Biochemist: The target is a DUF523 domain-containing protein from Desulfovibrionaceae.

Target sequence: MNHAALPLVGVSRCLLGQRVRYDGRDKFAPRVAALAGYCLLVPFCPEVEAGMPVPREPAHVGGSPLEPRFVGNRSLEDHTFRLMGRIMARLEELARTPLSGYVFKSGSPSCAAVEMVSVFDDLGRTRGRSLGLFARAFRERFPWIPVADERVLADHSRWADFFKAVRRRHRRRGGEV

Starting minibinder sequence: MEEDVVGYIDKEKMLVIILIKPGNRKVEIPIPSEEQGKKRYKESLQQFRKYWKIFVKIEEELN

Predicted starting complex, target first:
């Protein structure tokens, strides 16, 4: 089967046209989807996979930059333990794969991986900045894996740079047999 | 000269289908409606064709 020769790349599900966002929409990104021609894409949405419904209350990063939390915008309900439980299980699943890259959705309290998002207290005041909870945990666990978001991949030269990094990671795994 | 990357809309399955003939790769992209499917088809095919050229260059450089 030809997919054994393709690099394995994780991706936020909404970028591939899956309707998993809090508002029931996708964020289809044709330049991200185009990676499916040249990589084996593995979609994941930490919020849905943690059992959160679609649609659902939008959320923000709460707590502090050192201890970020996943908090509902209106209810102020703290979903951090539920979300992190699923995230940690996913990281263990990924650790057992030949994962060679990951594409995150920008601006997400769970998935912001390239540019940080604001951290807010319960009064709506800024407490600093953090990566999304999944993206943060992912980059701490897998610092050697190339990471991008849909904004980076919208530029063709950065798309090529990301793909080269993915291919180099993939070839190293194949060469280590 | 036939294009290496072609596509169509599968209305029964509500998918955009992209075929990359070298390597026999098939990619399926969900669509929310027939109307949005036409837009998604045009955007997807354009990007897959553009990145096919980049991919070929990268594979030549790395091999």
């Amino acid at each position: 089967m030809n997919h054994a020769a393709l690099p394995l790349v994780g991706v936020s599900r909404c970028l591939l046209g899956q309707r998993v966002r809090y508002d029931g929409r996708d964020k289809f990104a044709p330049r991200v989807a185009a990676l499916a021609g040249y990589c084996l894409l593995v979609p994941f949405c930490p919020e849905v996979e943690a059992g959160m419904p679609v649609p659902r209350e939008p959320a923000h990063v709460g707590g502090s930059p050192l201890e970020p939390r996943f908090v509902g915008n209106r209810s102020l309900e703290d979903h951090t333990f539920r979300l992190m439980g699923r995230i940690m299980a996913r990281l263990e699943e990924l650790a057992r794969t030949p994962l060679s890259g990951y594409v995150f959705k920008s601006g997400s309290p769970s998935c912001a991986a390239v540019e940080m998002v604001s951290v807010f207290d319960d009064l709506g005041r800024t407490r600093g900045r953090s990566l999304g909870l999944f993206a943060r945990a992912f980059r701490e666990r897998f610092p050697w894996i190339p990471v991008a978001d849909e904004r980076v991949l919208a530029d063709h030269s950065r798309w090529a740079d990301f793909f080269k990094a993915v291919r180099r990671r993939h070839r190293r795994r194949g060469g280590e047999v | 000269m036939e294009e290496d990357v072609v596509g169509y809309i599968d209305k029964e399955k509500m998918l955009v289908i992209i075929l990359i003939k070298p390597g026999n790769r098939k990619v399926e992209i969900p669509i929310p409606s027939e109307e949005q499917g036409k837009k998604r088809y045009k955007e997807s095919l354009q990007q897959f064709r553009k990145y096919w050229k980049i991919f070929v260059k990268i594979e030549e450089e790395l091999n």

Structural biologist: All the structures and binding outcomes here are computed predictions, not measurements.

Biochemist: Does L62E make this binder stickier to the target?

Structural biologist: No, it is predicted to be far less sticky. L62, at the end of the binder's helix, only grazes target R167 and R171. Glutamate looks a natural partner for them, but the variant has no reliable placement, so the contacts don't explain the loss. The starting design remains our template, the best so far and the basis for each new trial.

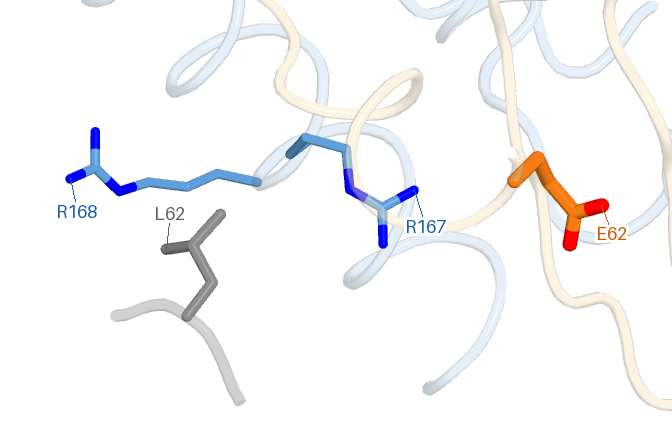
L62E overlaid on the earlier pose near target R167 and R168, with the old side chain gray, the new one orange and target residues blue. In every panel, a dashed line is a polar contact in that particular model; the text follows the consensus of the predictions, so the two can differ.

Biochemist: Could Q47V boost binding?

Structural biologist: Yes, predicted binding rises greatly. This helix position rests against target P30 and R31 both before and after. Valine's compact, nonpolar side chain probably suits the proline ring and the arginine's carbon stem better. The gain comes even though binder Y51 loses its hydrogen bond to the backbone of target L153. Q47V joins the template.

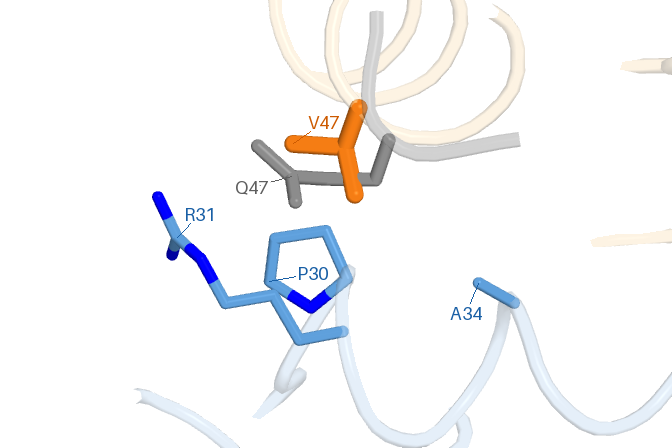
Q47V beside target P30, R31 and A34.

Biochemist: Tighter or looser binding after R40K?

Structural biologist: Much looser, by prediction. R40 on the helix forms a salt bridge with target D26 and lies against target F28. Lysine keeps the charge, yet no dependable binding mode emerges. Arginine's reach and flat guanidinium group may both matter, and it stays.

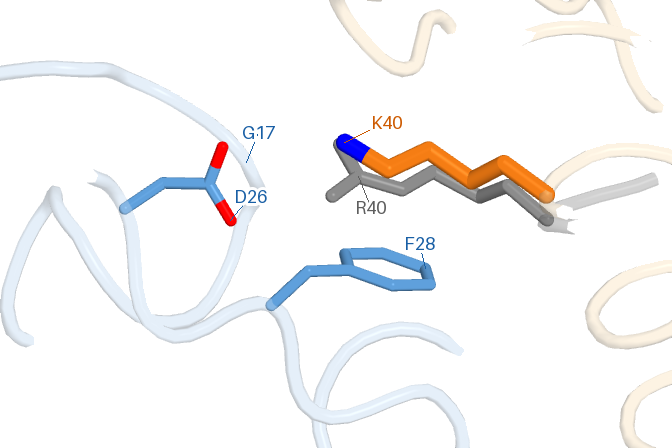
R40K beside target G17, D26 and F28.

Biochemist: How would V47E change the interaction with the target?

Structural biologist: It is expected to weaken it greatly. Glutamate still touches target P30 and R31, even forming a salt bridge with R31. However, binder K50 now sits near that like-charged arginine, binder E43 loses target P30, and binder R25 loses target L6. The new ion pair apparently cannot replace valine's nonpolar fit, so V47 remains.

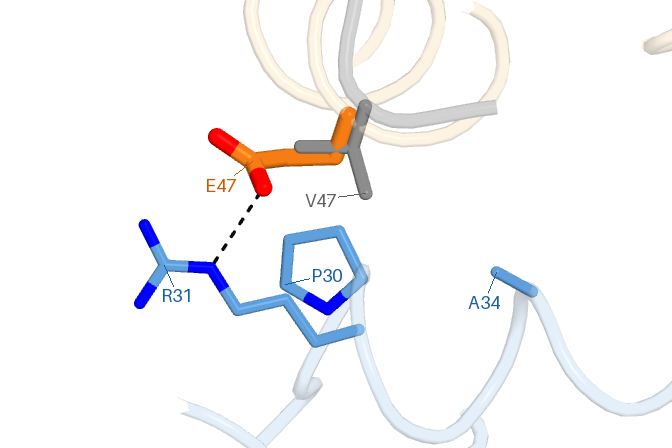
V47E beside target P30, R31 and A34.

Biochemist: Does P22W+Y51W make the binder stickier?

Structural biologist: No, it is modelled as about equally sticky. Loop residue P22 has no consistent partner, whereas W22 reaches target L6 and Y38. On the helix, W51 meets the same target residues as tyrosine: R31, A34, H156 and W159. The substitutions could each be neutral or could cancel out, and neither is kept.

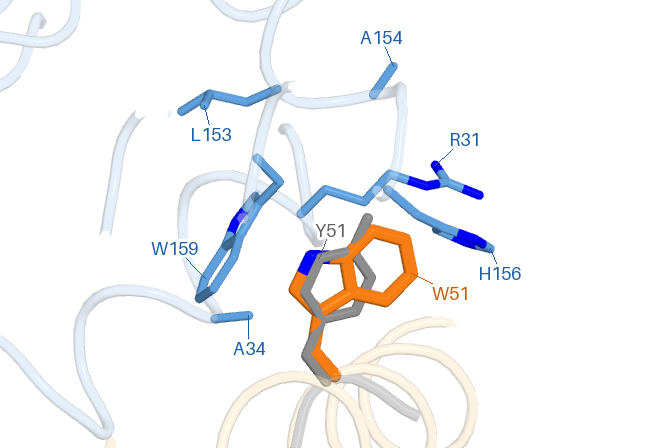
Y51W among target R31, A34, H156 and W159.

Biochemist: Could F48K improve affinity?

Structural biologist: No, predicted affinity drops sharply. F48 on the helix covers target A33 and A34, and with lysine the binder's placement becomes uncertain. Two alanine side chains offer nothing to offset a charge, which probably makes this a poor site for lysine. The template keeps F48.

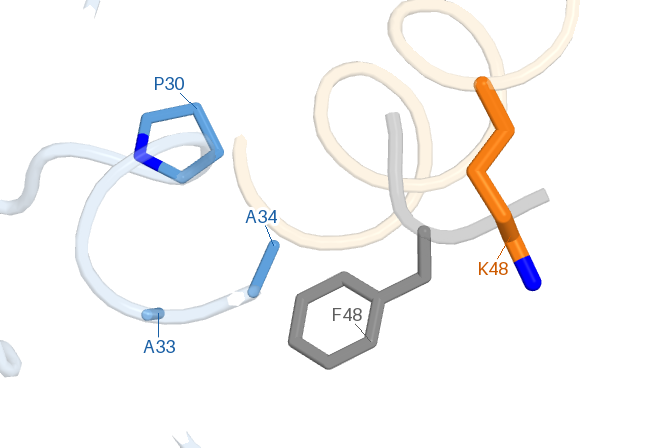
F48K overlaid on the earlier pose near target P30, A33 and A34.

Biochemist: Tighter or looser after E43I?

Structural biologist: Far looser in the prediction. E43 on the helix leans against target P30. Isoleucine might seem a good match for proline, but it gives no convincing complex. That contact doesn't explain the preference for glutamate, which stays.

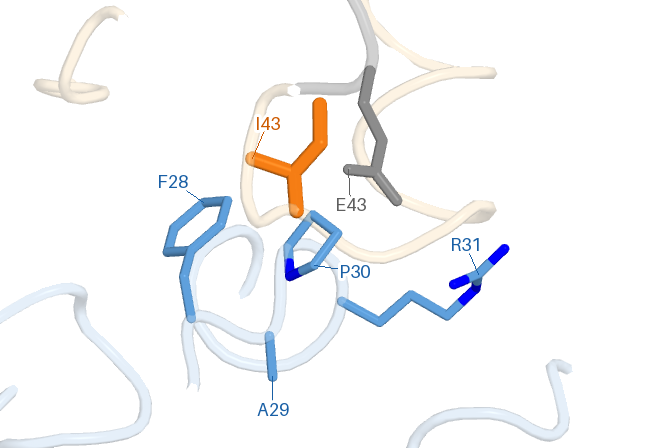
E43I overlaid on the earlier pose near target F28, P30 and R31.

Biochemist: How would Y51I change the interaction?

Structural biologist: It is predicted to strengthen it. Isoleucine keeps tyrosine's contacts with target A34 and W159 while giving up R31 and H156. Binder I54 also gains target A160, though binder R25 loses target L6. A smaller hydrophobic side chain may let the helix settle more snugly. Y51I enters the template.

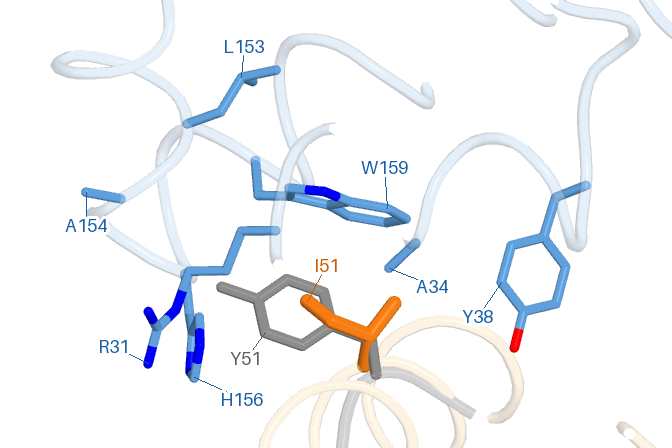
Y51I among target R31, A34, H156 and W159.

Biochemist: Does I51P+F55M make the binder stickier?

Structural biologist: No, it is computed to be much less sticky. Proline loses isoleucine's hold on target A34 and W159. M55, a helical turn along, keeps phenylalanine's contacts with target Y38 and F163 and adds W159. Proline may distort the helix, and losing the aromatic ring may also cost something; this trial cannot separate the two. Both are dropped.

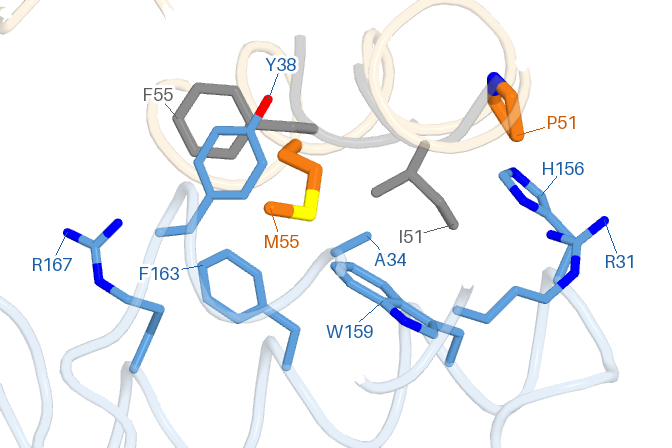
I51P+F55M among target A34, Y38, W159 and F163.

Biochemist: Could Q46K boost binding?

Structural biologist: No, predicted binding falls steeply. Q46 is on the helix but has no lasting contact with the target, and the lysine variant cannot be placed reliably. The contacts offer no explanation. Q46 stays.

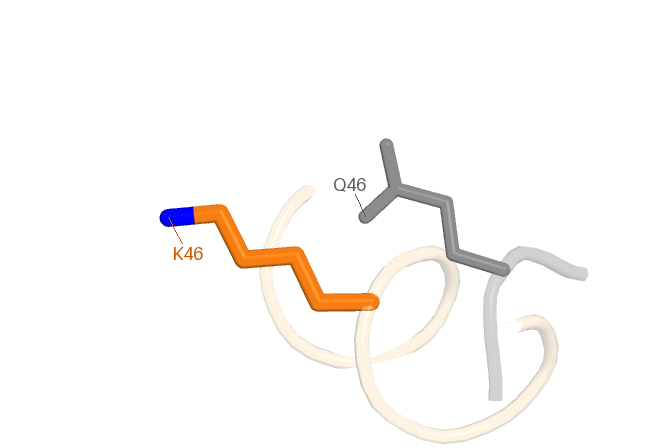
Q46K overlaid on the earlier pose, with no target residue close enough to draw.

Biochemist: Tighter or looser after E43V?

Structural biologist: Much looser, as modelled. Glutamate touches target P30, while valine leaves the binding mode unresolved, as isoleucine does. Both replacements remove a charge and branch near the backbone, so electrostatics or helix stability could be involved. E43 is retained.

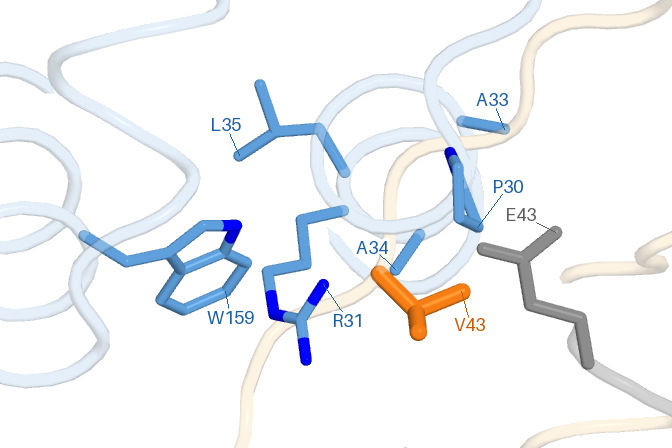
E43V overlaid on the earlier pose near target P30, R31, A33 and A34.

Biochemist: How would W52L change the interaction?

Structural biologist: It is expected to weaken it severely. W52 on the helix lies against target Y38, and leucine yields no trustworthy arrangement of the pair. It probably cannot replace tryptophan's broad aromatic surface, so the template is unchanged.

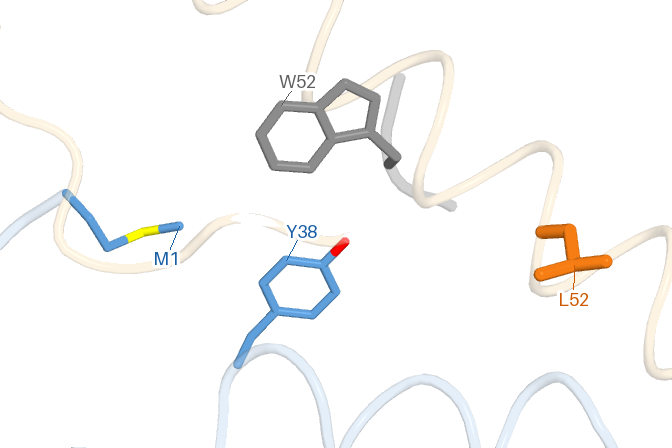
W52L overlaid on the earlier pose near target M1 and Y38.

Biochemist: Does F55L make the binder stickier?

Structural biologist: No, far less sticky by prediction. Leucine retains target Y38 and F163 and adds W159, while binder R25 picks up target G37. Touching more residues need not mean fitting better: phenylalanine's ring probably suits these aromatic neighbours more closely. F55 stays.

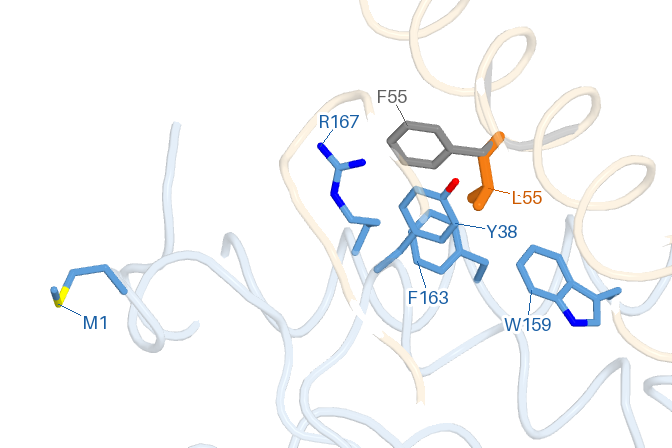
F55L among target Y38, W159 and F163.

Biochemist: Could I54N raise affinity?

Structural biologist: No, computed affinity is much lower. I54 on the helix nestles against target H156, W159 and A160. Asparagine trades that packing for a hydrogen bond to H156, and the binder shifts, its I51 losing target A34 and its I58 losing target K164. This suggests that I54 helps seat the helix, and the template keeps it.

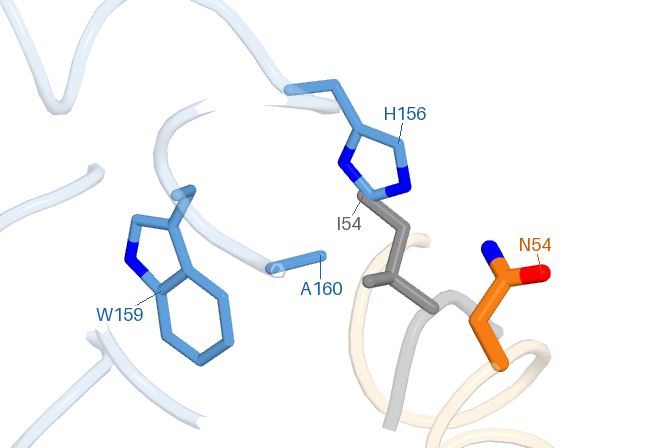
I54N beside target H156, W159 and A160.

Biochemist: Tighter or looser after P32Y+L62E?

Structural biologist: Tighter, in the prediction. Loop residue P32 only brushes target R19, whereas tyrosine rests on it and hydrogen-bonds to the backbone of target G17. At the helix end, leucine's packing against target R167 gives way to salt bridges with R167 and R171. Both substitutions are carried forward. L62E alone fares badly in the starting design, so its effect may depend on context, but neither is isolated on this template and the credit belongs to the pair.

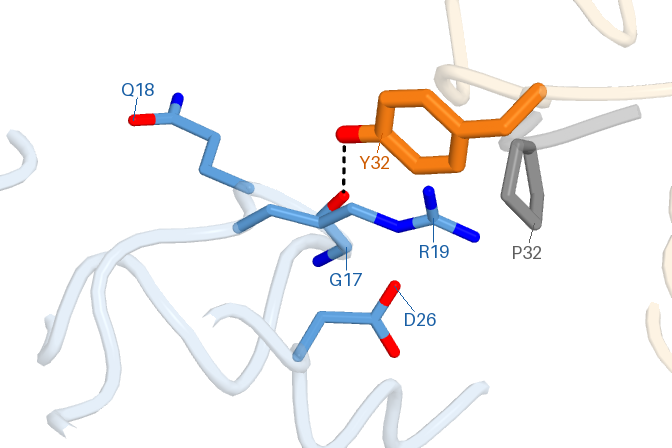
P32Y beside target G17, Q18, R19 and D26.

Biochemist: How would I20W change the interaction?

Structural biologist: It likely wouldn't change it, going by the prediction. I20, on the binder's second strand, touches target Y38. Tryptophan adds a hydrogen bond to Y38 and spreads over target A36 and G37. Binder R25 also gains target L6, and binder F48 gains target P30. Why this brings no clear benefit isn't evident, and I20 stays.

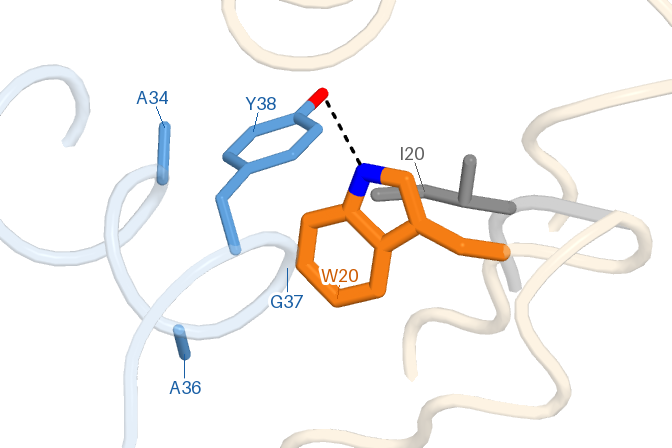
I20W beside target A36, G37 and Y38.

Biochemist: Does P30I make the binder stickier?

Structural biologist: No, it is predicted to be far less sticky. The binder's own P30, on its third strand, sits against target G17, and with isoleucine the docking becomes uncertain. Proline's compact ring may fit closely against glycine or hold the local backbone in shape. It is retained.

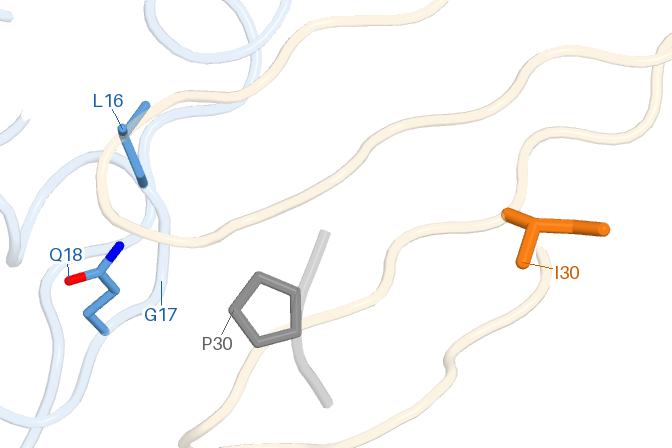
Binder P30I overlaid on the earlier pose near target L16, G17 and Q18.

Biochemist: Which design comes out best overall?

Structural biologist: The one carrying P32Y+Q47V+Y51I+L62E. It is predicted to bind far better than the start, with a confidently modelled interface.

Final sequence: MEEDVVGYIDKEKMLVIILIKPGNRKVEIPIYSEEQGKKRYKESLQVFRKIWKIFVKIEEEEN

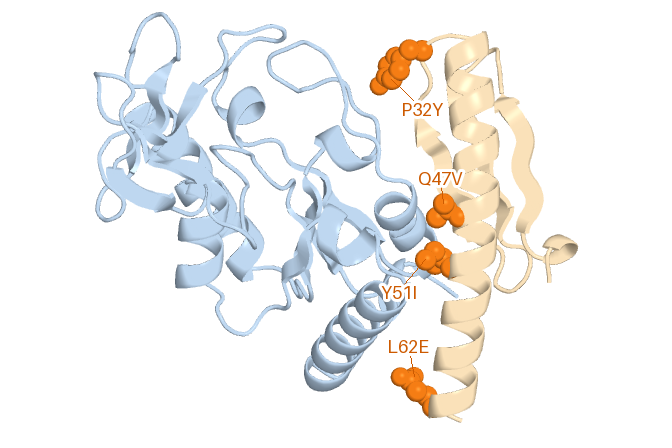
The final complex, with the target pale blue, the binder pale orange and the side chains that differ from the start as orange spheres.

Biochemist: What does this target want from a binder?

Structural biologist: The predictions favor a helix with a well-fitted hydrophobic face. That means compact nonpolar side chains at binder 47, against target P30 and R31, and at binder 51 and 54, around target W159. It also means aromatic ones at binder 48, over target A33 and A34, and at binder 52 and 55, against target Y38.

Around that core, they favor arginine at binder 40 for target D26 and F28, and proline at binder 30 for target G17. Binder Y32 and E62 are favored as a pair, the first reaching target G17 and R19 and the second target R167 and R171.

They argue against charged or polar replacements at binder 47, 48 and 54, leucine at 52 or 55, and probably proline within the helix. Binder E43 and Q46 are best left alone, although their contacts don't show why. Extra tryptophans at the edges bring no clear predicted gain: fit appears to matter more than added contact.